An aspartate sits at the edge of this binding site, on a helix where an oily surface gives way to a run of acidic side chains. It belongs to our target, a DUF1987 domain-containing protein from Bacteroidota, and we approach it with a 68-residue minibinder. Every structure and binding change here is a computational prediction, not an experimental observation.

The target sequence: MDLNEIFGKDNVIIEGTNETPEIVLNKKEGIIKFSGRSLPENPKNFYDPVKNWLSGYAENPAKSTHVTFVFDYFNTASSKMIMEIIDLIKNVEKKNSELTIDWHYQQDDEDMLEAGEDFAEVTMTTIYFHPYP

The starting binder: SRRRRRARERRRLEYAAFFLRFSIRYERRELREARAEGGDSGAVEAIERKLARLRRRYREVEAEFEAV

Structure prediction before any mutation:
Amino acid sequence: MDLNEIFGKDNVIIEGTNETPEIVLNKKEGIIKFSGRSLPENPKNFYDPVKNWLSGYAENPAKSTHVTFVFDYFNTASSKMIMEIIDLIKNVEKKNSELTIDWHYQQDDEDMLEAGEDFAEVTMTTIYFHPYP
Amino acid sequence: SRRRRRARERRRLEYAAFFLRFSIRYERRELREARAEGGDSGAVEAIERKLARLRRRYREVEAEFEAV
């Protein structure tokens, strides 16, 4: 996938790999999803096009914005990028979009739950937590 | 202004605490894996020392945050 081609598009699906998440960016429906694993060699290069898309989206968002995180794993370098992504997404509320952020985690993965709680705290957002088997 | 400087310092400390918590969680996982592999006691001790340093730094950040 050429990530430099996603800016401004209505519906983007970035396929996941063993090292990078699947990412769904759907402007019309206000659907934003990250799933899988995040350990890219250069997190900034991988995430910058996504952050640019989100910045543009937040200027004229859908009436409701639904964000879903379903990470199996992410390294500490990715944590900074994820934090910045959540901060960007919060800007949709300045444009009266109703924001919902859902964090799915494997029920026995206490570290992933704690990570989601830390993101909610540091970004000062409400995040809903959903265990799965 | 003094209020603006306090706000920036508080935010800096919040970020420092956040990243230290991720580092601590990473090293806790490494420790669990090292122990589960019938771990070399030197490797386990090295991780334990690193965790102690990270936890001490985390408490220093907390104390500094309360002082702002």
């Amino acid at each position: 996938m050429d990530l430099n081609e996603i800016f401004g598009k209505d519906n983007v699906i970035i396929e996941g790999t063993n090292e990078t998440p699947e990412i769904v960016l759907n402007k019309k429906e206000g659907i934003i999803k990250f799933s899988g694993r995040s350990l890219p060699e250069n997190p900034k290069n991988f995430y910058d096009p996504v952050k640019n898309w989100l910045s543009g989206y937040a200027e004229n968002p859908a009436k409701s914005t639904h964000v879903t995180f379903v990470f199996d794993y992410f390294n500490t370098a990715s944590s900074k990028m994820i934090m910045e992504i959540i901060d960007l997404i919060k800007n949709v509320e300045k444009k009266n979009s109703e924001l919902t952020i859902d964090w799915h985690y494997q029920q026995d993965d206490e570290d992933m739950l704690e990570a989601g709680e830390d993101f909610a705290e540091v970004t000062m957002t409400t995040i809903y937590f959903h265990p799965y088997p | 202004s003094r209020r603006r400087r306090r706000a920036r310092e508080r935010r800096r400390l919040e970020y420092a605490a956040f990243f230290l918590r991720f580092s601590i969680r990473y090293e806790r996982r490494e420790l669990r894996e090292a122990r589960a592999e019938g771990g070399d006691s030197g490797a386990v001790e090295a991780i334990e020392r690193k965790l102690a340093r990270l936890r001490r730094r985390y408490r220093e950040v907390e104390a500094e945050f309360e002082a702002v």

That aspartate is the target's D118. The binder meets the site with its first helix, laying Y15, F18, F19 and F22 over a largely hydrophobic patch that includes the target's M83, F119 and V122. Binder arginines 21, 25, 28 and 32 face the acidic stretch around target D111, E114 and D118, with the target's Y73 loop nearby. Each variant is built on and compared with the reference, the best design up to that point.

## Variant 1: positions 11 and 14

In silico, R11->M/E14->D should lower affinity for the target. The binder's R11 hydrogen-bonds to the backbone of target V122, which a methionine side chain cannot do, while E14 has no steady partner. Losing that bond is a plausible cause, but the edits come together and the variant has no reliable placement. The starting design remains the reference.

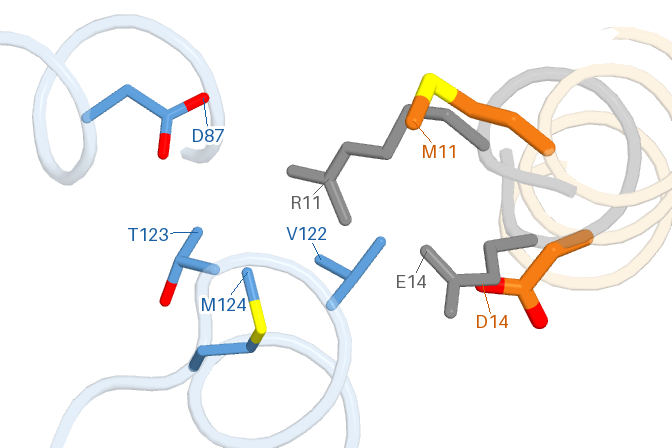
R11->M/E14->D near target V122, T123 and M124, with old side chains in gray, new ones in orange and target residues in blue. Here and below, any dashes link polar atoms that lie close in one sampled model; the text counts only contacts that most of the models share.

## Variant 2: positions 22 and 23

The binder bearing F22->Y/S23->A is predicted to fall far short of the reference. Its F22 nestles among target F74, S79, A115 and F119, whereas S23 only grazes T76. Tyrosine adds a hydroxyl that may find neither room nor a partner there, though the model cannot settle on a bound arrangement to show it.

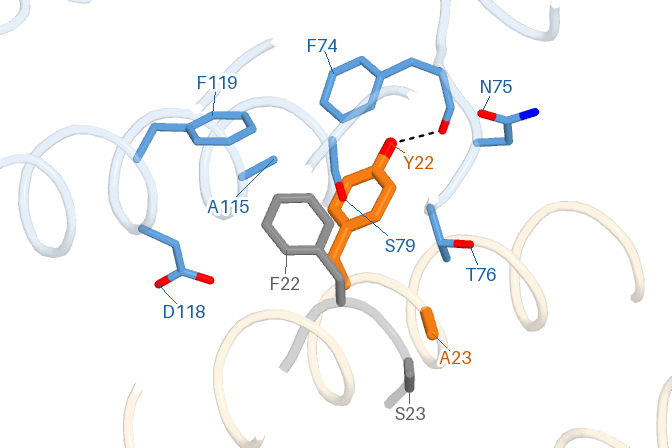
F22->Y/S23->A beside target F74, T76, S79, A115 and F119.

## Variant 3: positions 19 and 26

After F19->M/Y26->F, the binder is expected to roughly match the reference. F19 rests against target K80 and M83, while M19 merely brushes T76, S79 and K80. F26 keeps a faint touch on target Y73, and the binder's Y15 loses V122. The thinner contacts don't explain the even result, and neither edit is kept.

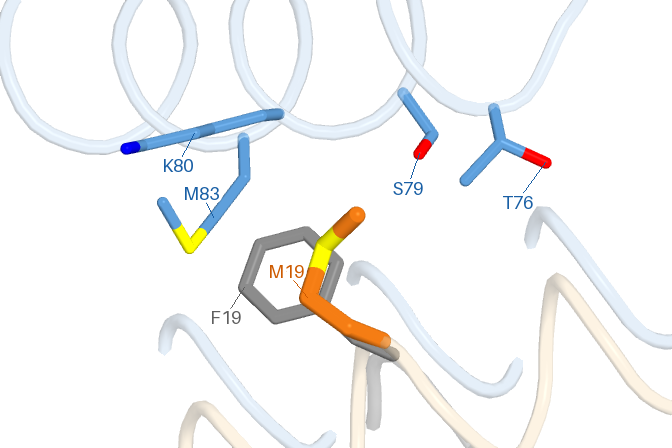
F19->M with target T76, S79, K80 and M83.

## Variant 4: positions 25 and 29

With R25->N/R29->L, predicted binding suffers badly. The binder's R25 lies along target D111, E114 and A115 and forms salt bridges with E114 and D118, while R29 leans on Y73. Asparagine is neutral and probably too short to cover the same ground. With no dependable complex, its share of the loss is unclear.

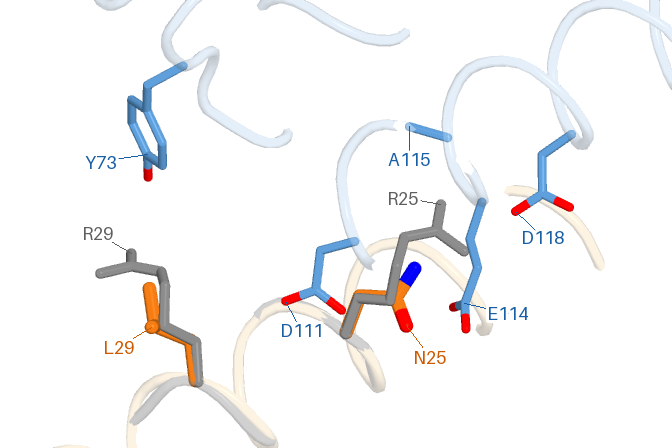
R25->N/R29->L laid onto the earlier design's pose, near target Y73, D111, E114 and D118.

## Variant 5: position 25

In silico, R25->Y should sharply lower affinity. This edit stands alone, so the effect belongs to it. Tyrosine gives up the salt bridges to target E114 and D118, and the binder no longer docks convincingly. In this sequence, a ring apparently cannot make up for the arginine.

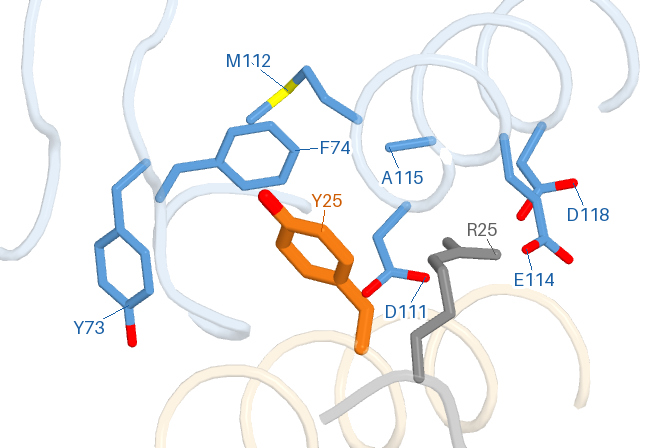
R25->Y among target D111, E114, A115 and D118.

## Variant 6: positions 8 and 26

The binder bearing R8->V/Y26->E is predicted to outperform the reference by a wide margin. Y26 only skims target Y73 and T76, but E26 hydrogen-bonds to Y73, and a carboxylate is a good acceptor for this polar loop. Position 8 has no steady target contact before or after, so E26 is the likelier contributor, though it is not tested alone. Both edits enter the new reference.

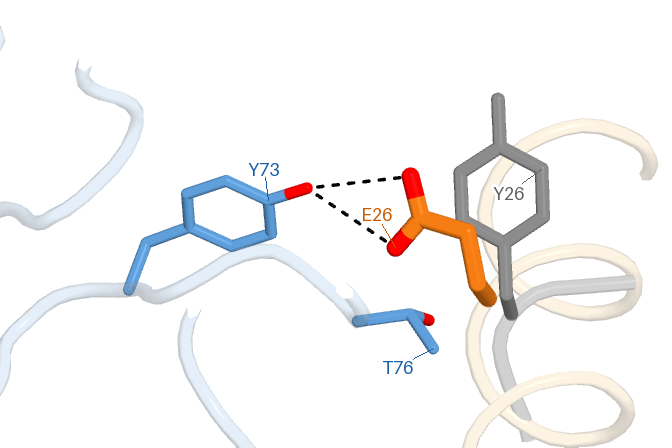
Y26->E next to target Y73 and T76.

## Variant 7: positions 18 and 22

After F18->Q/F22->E, the binder is expected to lose much of its affinity. F18 covers target M83, D118, F119 and V122, and F22 fills the neighboring space. Polar replacements, one of them negative and close to D118, presumably suit this oily surface poorly. No trustworthy binding mode emerges.

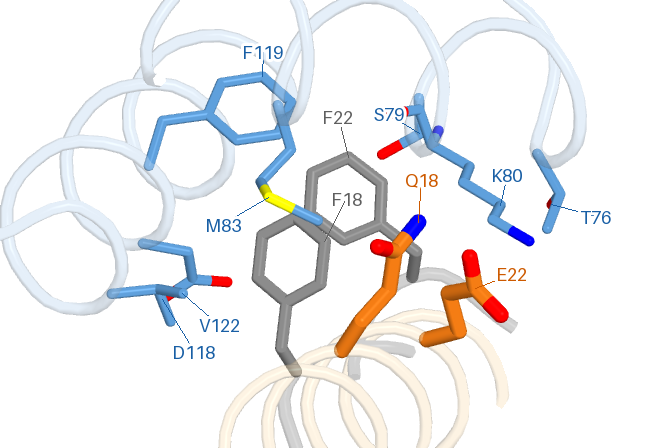
F18->Q/F22->E facing target S79, M83, D118, F119 and V122.

## Variant 8: positions 22 and 25

With F22->Y/R25->K, modelled binding suffers heavily. Lysine keeps the positive charge facing target E114 and D118 but lacks arginine's broad, forked tip. Tyrosine again brings a hydroxyl toward target F74 and A115. Either could be responsible, as the binder's position is too uncertain to read.

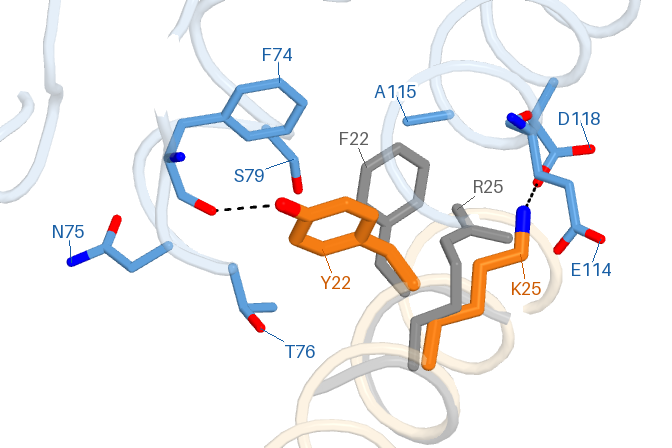
F22->Y/R25->K near target F74, S79, E114, A115 and D118.

## Variant 9: positions 22 and 32

In silico, F22->Y/R32->Y should greatly weaken binding. Replacing the binder's R32 removes a salt bridge to target D111, and the complex is again unresolved. Y22 has now accompanied a large predicted loss with three different partner edits, which makes it the common suspect without isolating it.

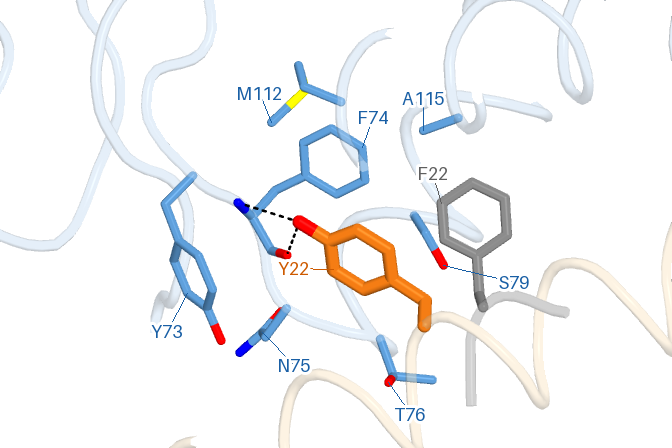
F22->Y surrounded by target Y73, F74, T76, S79 and A115.

## Variant 10: positions 18 and 28

The binder bearing F18->I/R28->E is predicted to trail the reference badly. Isoleucine is hydrophobic but lacks the ring's reach across target M83, F119 and V122. The binder's R28 pairs with target D111 and E114, so glutamate would turn attraction into repulsion. Both explanations are inferences, since no credible docking results.

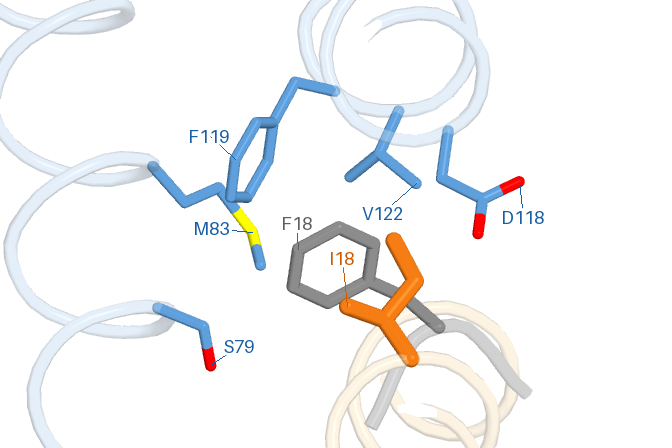
F18->I against target M83, D118, F119 and V122.

## Variant 11: position 22

After F22->M, the binder is expected to show a large gain in affinity. M22 keeps target S79, A115 and F119, lets go of F74, and settles against T76, adding a backbone hydrogen bond there. A slim, flexible, nonpolar chain may let the helix seat better than a rigid ring does.

The gain comes even though the binder's R28 loses its salt bridge to E114 and R29 ends up near the target's like-charged R37. This variant becomes the reference.

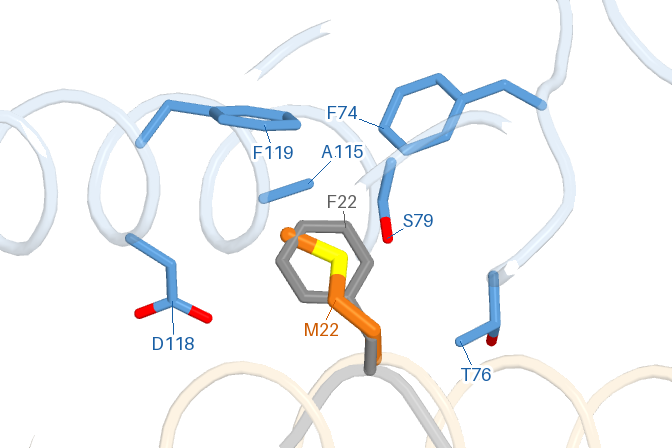
F22->M among target F74, T76, S79, A115 and F119.

## Variant 12: positions 26 and 29

With E26->N/R29->Y, predicted binding is essentially unaffected. In the current reference, E26 lies against target N75 and hydrogen-bonds to both the side chain and backbone of T76. N26 keeps N75 but bonds to Y73 instead. Y29 stays on Y73 and removes the like-charge encounter with target R37, while the binder's F18 loses M83. Gains and losses may cancel, and the reference stands.

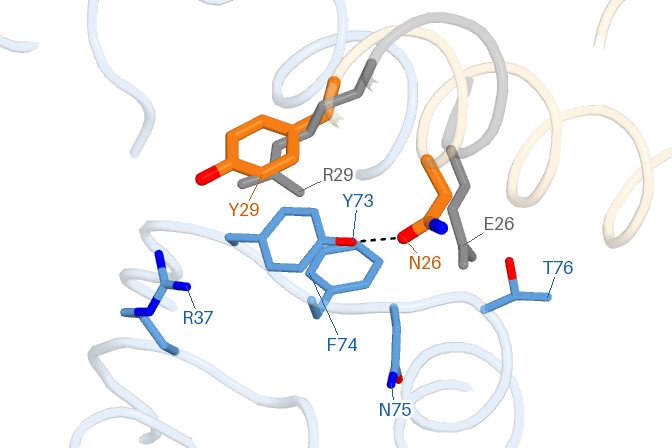
E26->N/R29->Y beside target R37, Y73, N75 and T76.

## Variant 13: positions 19 and 29

In silico, F19->T/R29->M should lower affinity substantially. T19 abandons target K80 and M83 and scarcely reaches T76. M29 keeps Y73 without crowding a positive charge against R37, and the binder's R28 regains E114. That points toward position 19. Since methionine was tolerated there despite light contact, threonine's short, polar, helix-unfriendly side chain may be the problem.

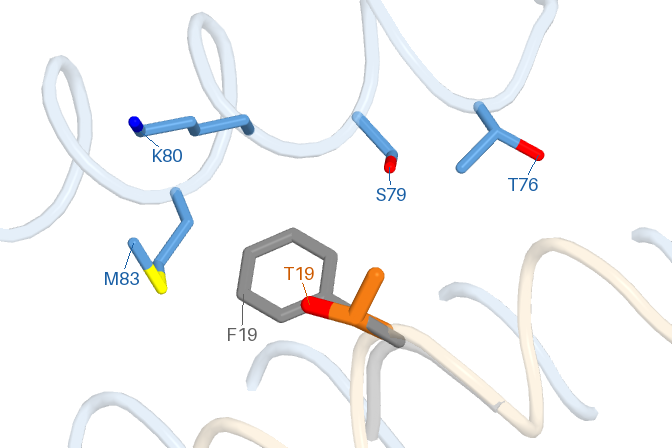
F19->T near target T76, S79, K80 and M83.

## Variant 14: positions 18 and 23

The binder bearing F18->V/S23->L is predicted to do far worse than the reference. Valine would cover little of the target surface from M83 to V122 that F18 spans, and leucine adds bulk beside T76. The model finds no firm placement, as with every other variant that replaces F18.

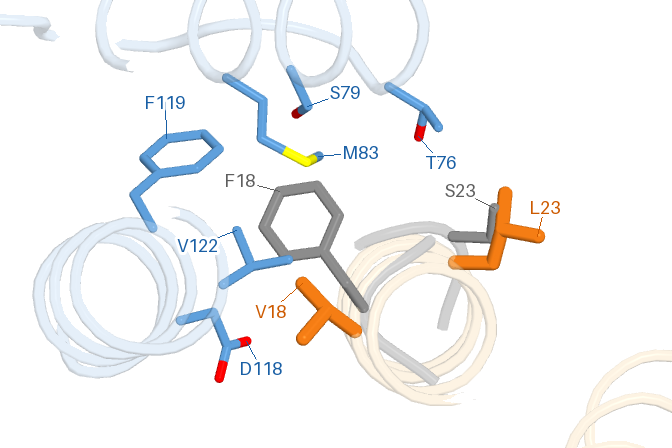
F18->V/S23->L with target T76, M83, F119 and V122.

## Variant 15: positions 23 and 25

After S23->L/R25->K, the binder is expected to show a large loss in affinity. L23 presses against target T76, which serine only grazed. K25 retains contact with D111, E114 and A115 and the salt bridge to D118, but drops the bridge to E114. The binder's M22 also shifts from F119 to D118. Leucine may nudge the helix out of place, or lysine may hold it less well; the pair doesn't tell us which.

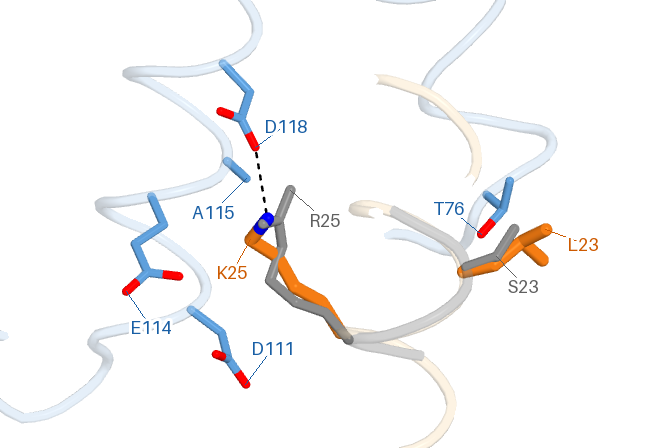
S23->L/R25->K near target T76, D111, E114 and D118.

## Variant 16: position 27

With E27->N, modelled binding barely changes, as fits a position where neither residue steadily contacts the target. Elsewhere, the binder's S23 gains a backbone hydrogen bond to T76 and F18 loses M83, with no evident net effect. The edit is not carried forward.

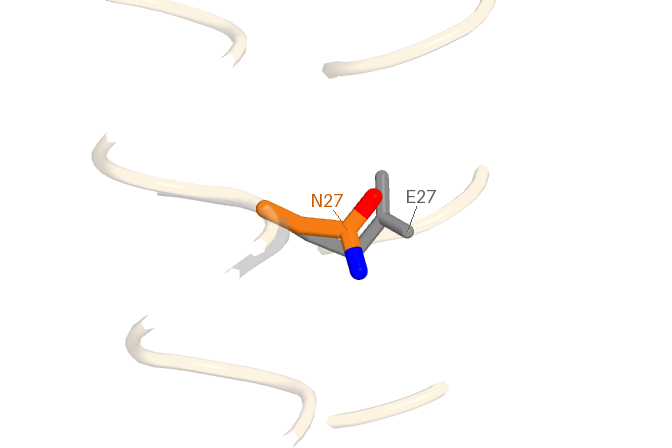
E27->N, with no target residue close enough to be drawn.

## Variant 17: positions 25 and 29

In silico, R25->Y/R29->Y should raise affinity. Y25 lies across target D111, E114 and A115 and hydrogen-bonds to D118 in place of the old salt bridges. Y29 keeps Y73 and ends the close approach to target R37. The binder's M22 also picks up D118, S23 makes a backbone hydrogen bond to T76, and R28 rests against D111.

R25->Y alone brought a large predicted loss in the starting design. It now has V8, M22, E26 and Y29 for company, so its effect seems to depend on context. Both tyrosines join the reference.

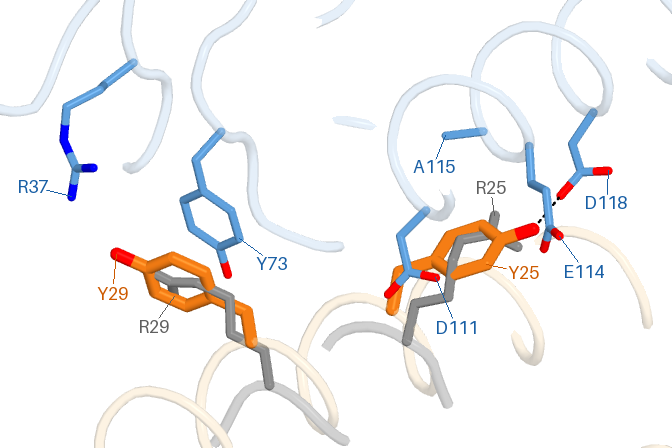
R25->Y/R29->Y among target R37, Y73, D111, E114 and D118.

## Variant 18: positions 15 and 28

The binder bearing Y15->K/R28->L is predicted to bind far less well than the reference. Lysine puts a charge where Y15 covers target M83 and V122, and leucine cannot replace R28's salt bridge to D111. Both changes look costly, but without a well-defined complex they can't be told apart. Neither is kept.

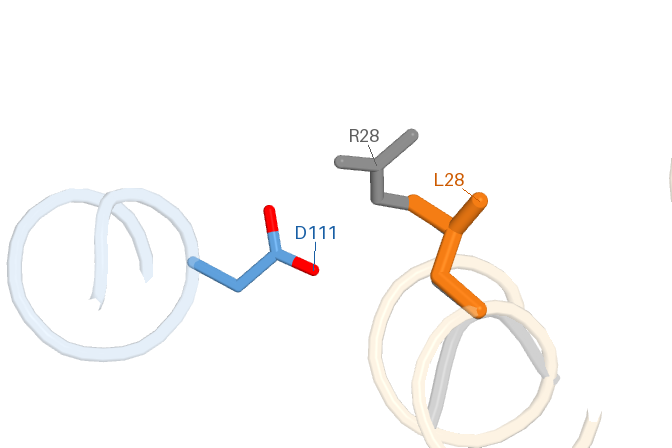
R28->L laid onto the earlier design's pose, beside target D111.

## What the target wants

The best design is variant 17, carrying R8->V/F22->M/R25->Y/Y26->E/R29->Y. It is predicted to bind far better than the start, with a confidently modelled interface.

Its sequence: SRRRRRAVERRRLEYAAFFLRMSIYEERYELREARAEGGDSGAVEAIERKLARLRRRYREVEAEFEAV

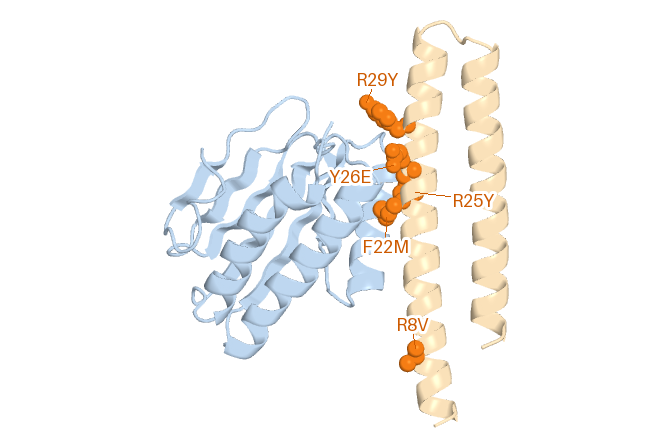
The whole final complex, with the target pale blue, the binder pale orange and the side chains that differ from the start as orange spheres.

The predictions favor broad hydrophobic cover over target M83, F119 and V122, supplied by the binder's Y15, F18 and F19, with R11 bonding to the V122 backbone. At binder position 22, between target T76, S79 and A115, they prefer flexible methionine to phenylalanine, the only gain traced to a single edit.

Along the target's loop, they favor a small serine at binder position 23 and a hydrogen-bonding side chain at 26, best represented by glutamate. Tyrosine at 29 meets target Y73 without bringing a positive charge near R37. Facing the acidic stretch, the favored design keeps R21 for D118, and R28 and R32 for D111. Position 25 takes arginine or, in the final setting, tyrosine.

The predictions argue against smaller or polar residues at 18, threonine at 19, tyrosine or glutamate at 22, leucine at 23, lysine or asparagine at 25, and giving up Y15 or the arginines at 11, 28 and 32. All of these warnings come from paired edits, so they mark risky choices without fixing the cost of any one.